Q: The target is a DUF7734 domain-containing protein from the Terrabacteria group, possibly just one domain of it: MAITLSAGQRLEKYTQKCPQEVLLVTAEIDQELDEITIFKGFSSSLTRPTAFDPDVPILPESGKIIKIDRIKSPLNPENPDYIEQGLTWETIQPLLDSVGV

The starting binder is a nanobody of 121 residues: QLQLVESGGGLVQPGGSLRLSCAASGFTVLEYQMAWVRQPHGKGLEYIATIWRFVDDPWYSDSVKGRFTISRDNAKNTLYLQMNSLKPEDTAMYYCARLRLRSALLEIEYKGQGTQVTVSS

How does it sit on the target?

A: The predictions cannot place it with confidence, so it has no dependable contacts. All structures and outcomes here are computed from models of the interface, not measured. Residues are numbered sequentially along each chain, not by an antibody scheme, and every replacement is in the binder.

Q: Is W59L, at the edge of CDR2, likely to harm binding?

A: Yes, it is predicted to be harmful. Leucine offers less surface than tryptophan, but neither design is placed reliably, so contacts cannot explain the loss.

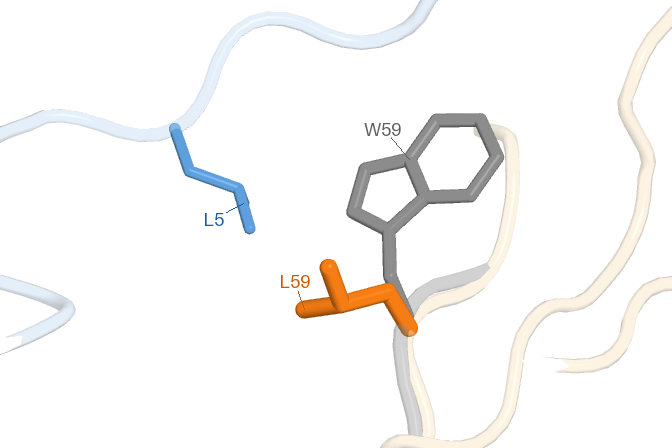
W59L near target L5, with the old binder laid onto the new pose, the old side chain gray, the new one orange and target residues blue. Dashes in these pictures mark polar contacts in a single prediction; a bond that most other predictions lack is treated as absent in the text.

Q: Should I expect L101Y, in CDR3, to leave binding intact or change it?

A: Expect a change for the worse. With the larger, more polar tyrosine, the binder's position remains uncertain, and so does the cause.

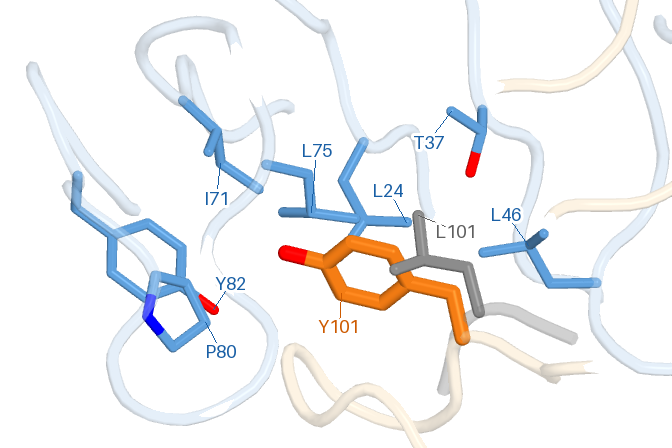
L101Y among target L24, T37, L46, I71, L75, P80 and Y82.

Q: If W52H went into CDR2, would the complex be more or less stable?

A: Less stable, by prediction. Histidine is smaller and more polar, but there is again no trustworthy interface to interpret. The starting design remains the best design so far.

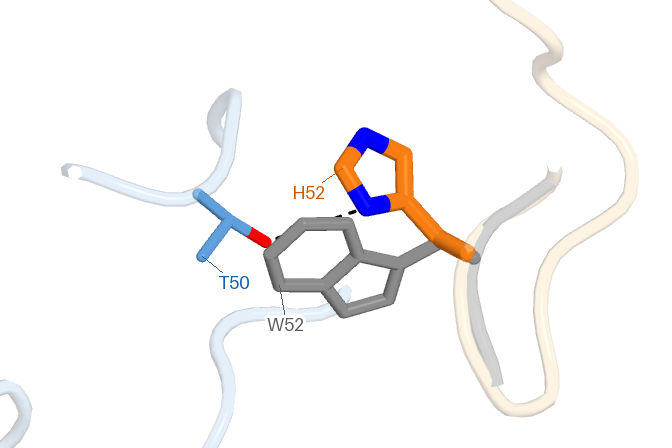
W52H near target T50, with the old binder laid onto the new pose.

Q: Is there any binding benefit from S103G, in CDR3?

A: Yes, a predicted benefit, and it is carried forward. The binder now takes a definite position, with backbone hydrogen bonding between G103 and target E35 and T37. Glycine's flexibility may help the loop settle in this sequence, though backbone bonds need not depend on glycine.

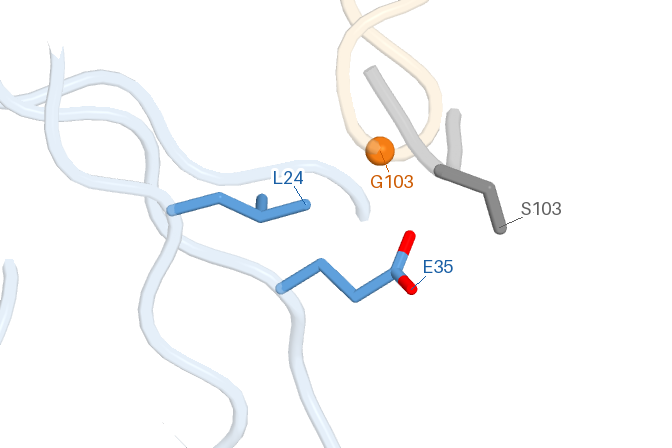
S103G beside target L24 and E35.

Q: Binder P58, in CDR2, only grazes target P74. Would P58N compromise the binder's hold?

A: Unlikely; the predicted hold stays about the same, and proline is kept. Asparagine also just brushes P74, which suggests that this side chain adds little directly.

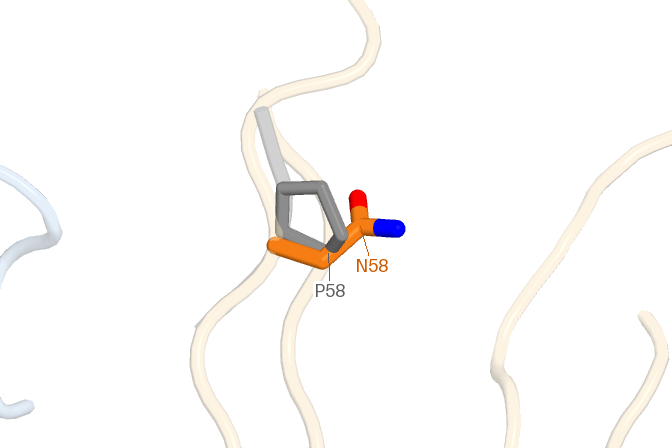
P58N, with no target residue close enough to be drawn.

Q: P58Q replaces that same proline near target P74. Is the result a worse binder than the best design so far?

A: No, it is predicted to bind better, and P58Q joins S103G. Glutamine makes the same glancing contact as proline and asparagine, so the contacts do not explain the gain.

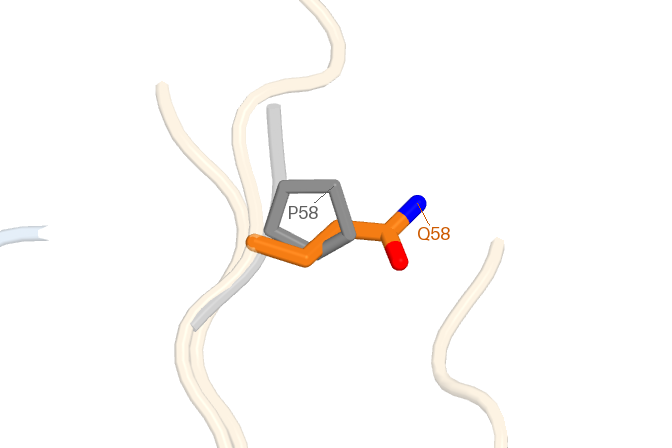
P58Q, with no target residue near enough to show.

Q: Binder R53 hydrogen-bonds to target S44 and lies against S44 and T50. Binder D57 rests on target F39 and forms a salt bridge with K40, while binder W59 covers the target loop from P74 to P77. Is R53K + D57W + W59Y likely to be harmful?

A: Yes, the predicted harm is large, and the binder can no longer be placed reliably. Losing the negative charge opposite K40 is a plausible cause, but the three replacements cannot be separated here.

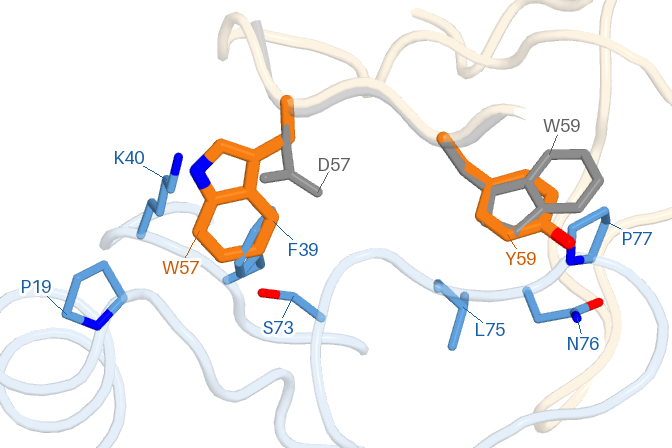
D57W and W59Y near target F39, K40, L75, N76 and P77, with the variant laid onto the earlier design's pose.

Q: Binder W52 touches target T37, F39 and L75, and binder D57 meets F39 and K40. In CDR3, L106 touches target L75 and P77, with a backbone hydrogen bond to P77. Should I expect W52H + D57E + L106F to change binding?

A: Expect it to stay about intact, and the set is not kept. H52 touches only F39, E57 keeps F39 and the salt bridge while reaching target P74, and F106 lies along L75 to P77 without the backbone bond.

Elsewhere, binder R53 gains hydrogen bonds to the backbone of target S44 and S45, binder F54 meets target T50, and binder L105 leaves target E78. Gains and losses may cancel.

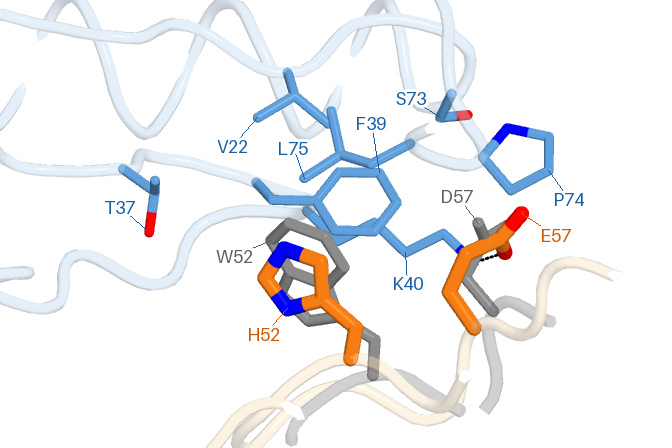
D57E and W52H near target V22, T37, F39, K40, P74 and L75.

Q: A104, in CDR3, sits against target P80. With A104G, would the complex be more or less stable?

A: Less stable, in the models. Glycine only skims target L24, E35, P80 and Y82. Binder L101 gains target L24 and L46, but binder F54 loses target F52, binder L105 loses target E78, and binder L106 loses its backbone bond to target P77. The methyl group may help seat the loop, at least in this design.

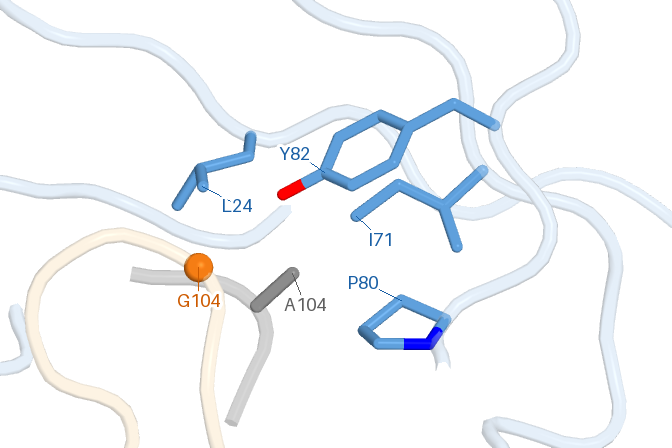
A104G among target L24, I71, P80 and Y82.

Q: Binder G103 now has a backbone hydrogen bond with target E35. Any binding benefit from reverting it with G103S?

A: No predicted benefit and no harm, so glycine stays. Serine makes the same bond. With Q58 present, glycine appears dispensable, so its earlier advantage seems to depend on the surrounding sequence.

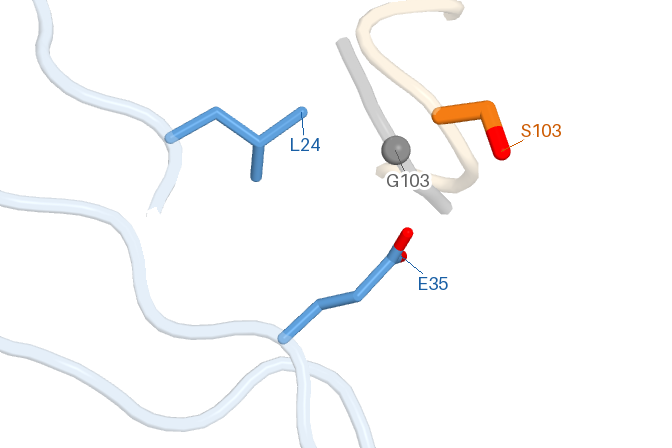
G103S beside target L24 and E35.

Q: Binder D57 lies on target F39 and pairs with K40. Would D57T compromise the hold?

A: Yes, the predicted hold is far weaker, with no dependable placement left. Threonine is similar in size but uncharged and branched near the backbone, so the lost salt bridge is a likely cause.

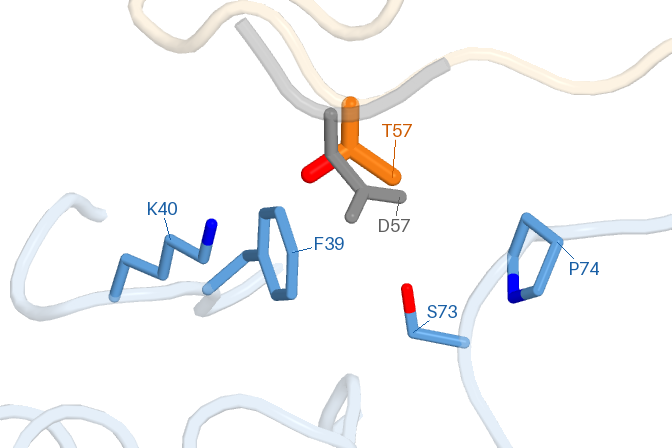
D57T near target F39, K40, S73 and P74.

Q: D57I puts a hydrophobic side chain at that contact with target F39 and K40. Does it bind worse than the best design so far?

A: Yes, far worse by prediction, and its position becomes uncertain. Isoleucine could in principle pack against a phenyl ring, but that apparently cannot substitute for pairing with lysine.

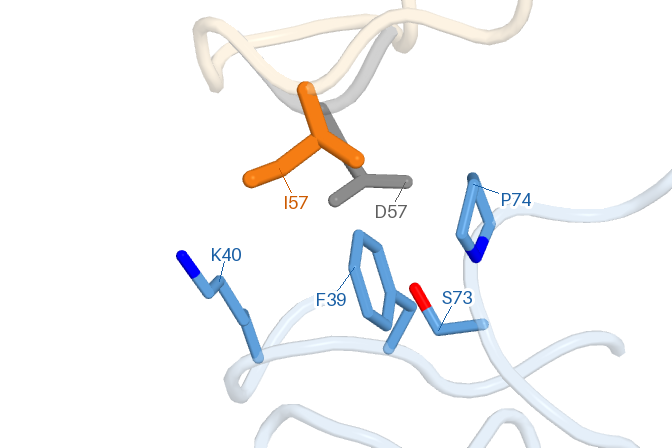
D57I near target F39, K40, S73 and P74.

Q: L105, in CDR3, leans on target loop residues E78 and P80. Is L105T likely to be harmful?

A: Yes, it is predicted to be. Threonine loses both contacts and only brushes target P77, although binder R100 picks up target L46. The shorter, more polar side chain probably cannot cover the proline ring and the glutamate's carbon stem as leucine does.

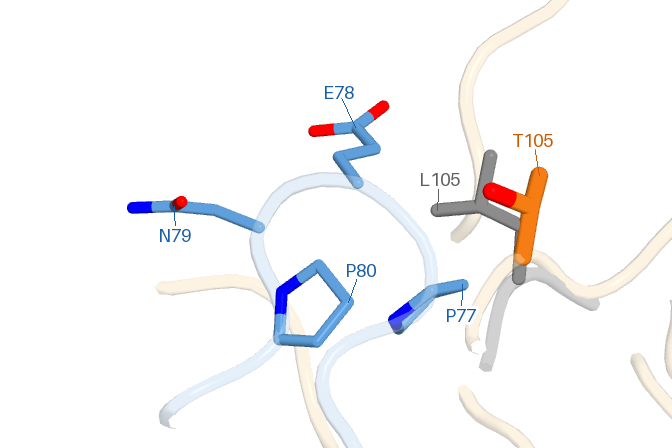
L105T beside target P77, E78, N79 and P80.

Q: Y32, in CDR1, has no consistent contact. Binder W52 touches target T37, F39 and L75, and binder F54 meets target F42 and F52. Should I expect Y32L + W52R + F54I to leave binding intact or change it?

A: Expect a large change for the worse, with no reliable placement. The set removes three aromatic side chains and puts a charge against a mostly hydrophobic patch. Either could matter, and no single replacement can be blamed.

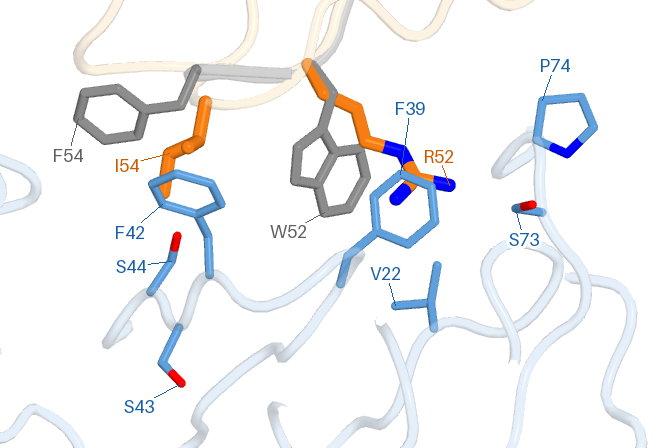
W52R and F54I near target V22, F39, F42 and S44, with the variant laid onto the earlier design's pose.

Q: If D57Y replaced the aspartate facing target F39 and K40, would the complex be more or less stable?

A: Far less stable, as modelled, and the binder again has no settled position. Polar, aliphatic and aromatic replacements all fare badly here, which points to the missing negative charge as the common cause.

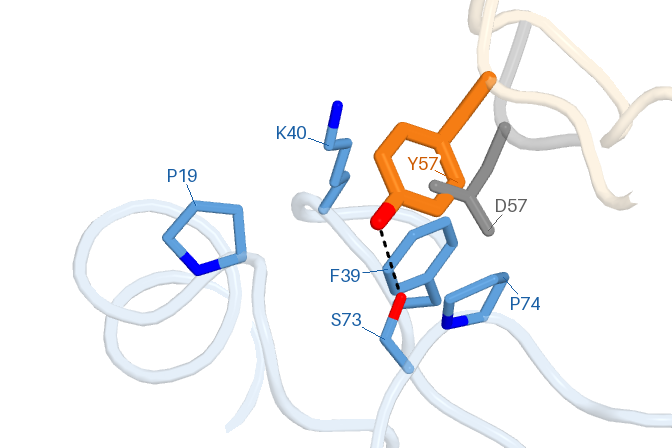
D57Y near target P19, F39, K40, S73 and P74.

Q: Q33, in CDR1, makes no lasting contact. Binder V55 touches target F39, K40 and F42, and binder D57 meets F39 and K40. Any binding benefit from Q33F + V55M + D57E?

A: Yes, a predicted benefit, and all three are carried forward. F33 has no consistent contact either, M55 lies on F39 and F42, and E57 packs against F39 and K40 while keeping the salt bridge. Binder L101 gains target L46, and binder G103 loses its bond to target E35. The longer, flexible side chains may fit better around F39, but the credit belongs to the set.

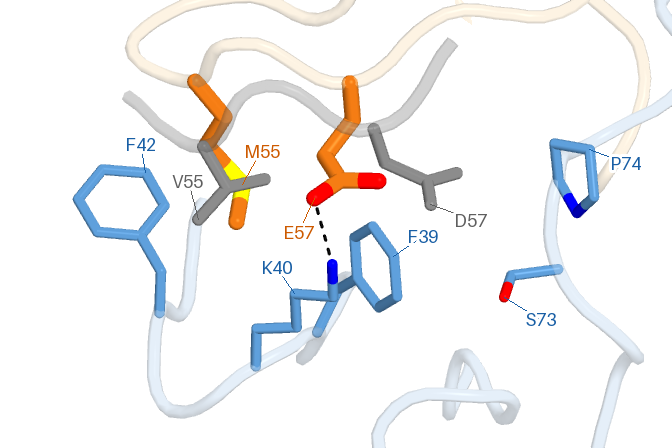
D57E and V55M near target F39, K40, F42, S73 and P74.

Q: Binder W52 now rests against target V22, F39 and L75. Would W52F compromise the hold?

A: Unlikely; the predicted hold tightens, making this the best design so far. Phenylalanine keeps the same partners, while binder F33 now reaches target L75, binder R53 reaches target L46, and binder F54 reaches target S44. A smaller ring that is still hydrophobic may let its neighbours draw closer.

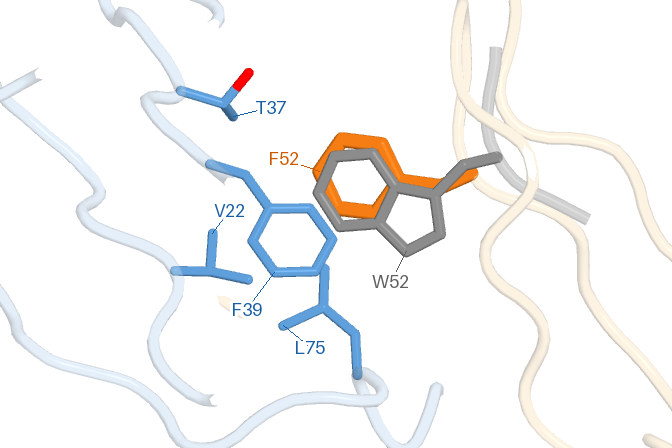
W52F among target V22, T37, F39 and L75.

Q: With binder F33 touching target L75, is the binder worse after F33L than the best design so far?

A: Yes, it is predicted to bind far worse and cannot be placed with confidence. Leucine is also hydrophobic, so the ring's reach or shape may matter beside binder F52. Earlier designs sit on the target with Q33, so this need probably depends on the neighbours.

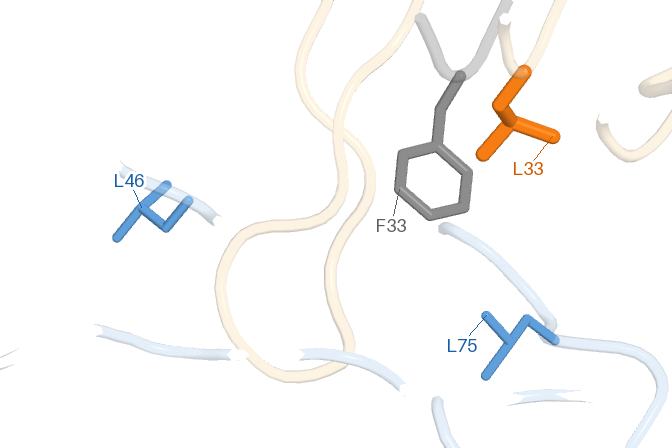
F33L near target L46 and L75.

Q: Binder A104 now nestles against target I71, P80 and Y82. Is A104G likely to be harmful in this setting?

A: No, it is predicted to be about neutral, and alanine stays. Glycine only grazes those residues and target L24. As before, binder L105 loses target E78 and binder L106 loses its backbone bond. This time binder L101 gains target L75, and binder G103 gains a backbone hydrogen bond with target Y82, which may compensate.

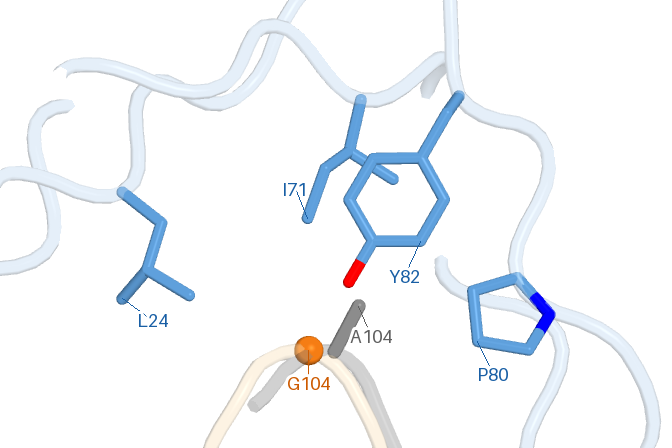
A104G beside target L24, I71, P80 and Y82.

Q: Which design is best overall?

A: The one carrying Q33F + W52F + V55M + D57E + P58Q + S103G: QLQLVESGGGLVQPGGSLRLSCAASGFTVLEYFMAWVRQPHGKGLEYIATIFRFMDEQWYSDSVKGRFTISRDNAKNTLYLQMNSLKPEDTAMYYCARLRLRGALLEIEYKGQGTQVTVSS

It is predicted to bind far better than the starting design, with a confidently modelled interface across the target's strands and neighbouring loops.

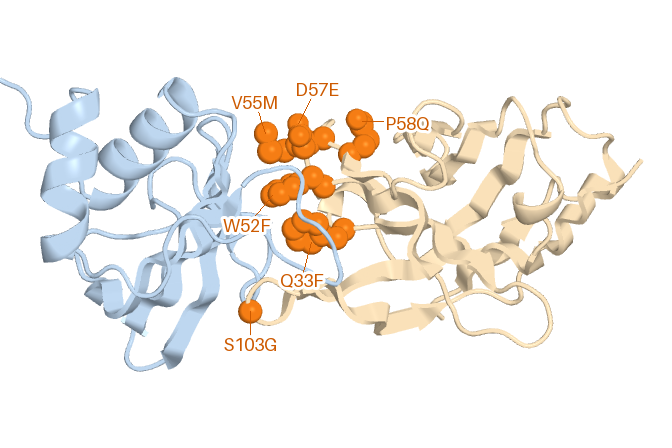
The whole final complex, with the target pale blue, the binder pale orange and side chains that differ from the start as orange spheres.

Q: What does this target want from a binder?

A: The predictions most clearly favor an acidic side chain at binder position 57, paired with target K40. Aspartate and glutamate both make that salt bridge. Nearby, they favor hydrophobic cover: binder F52 on target V22, F39 and L75, binder F33 on target L75, binder F54 on target F42, and binder M55 on target F39 and K40. Positions 54 and 55 change only in combinations, so their preferences are less certain.

The target loop from P74 to Y82 is met largely by nonpolar packing from binder Y47, T50, W59, A104, L105 and L106, with L106 adding a backbone hydrogen bond. On the polar side, binder R53 hydrogen-bonds to target S44 and S45, and binder E31 to target T50. Glutamine is favored at binder position 58 for no visible reason, while the value of G103 and A104 depends on context.

The predictions argue against removing the binder's charge at 57, trading the ring at 33 for leucine, shortening L105 to threonine, or stripping the aromatic side chains from 32, 52 and 54 together.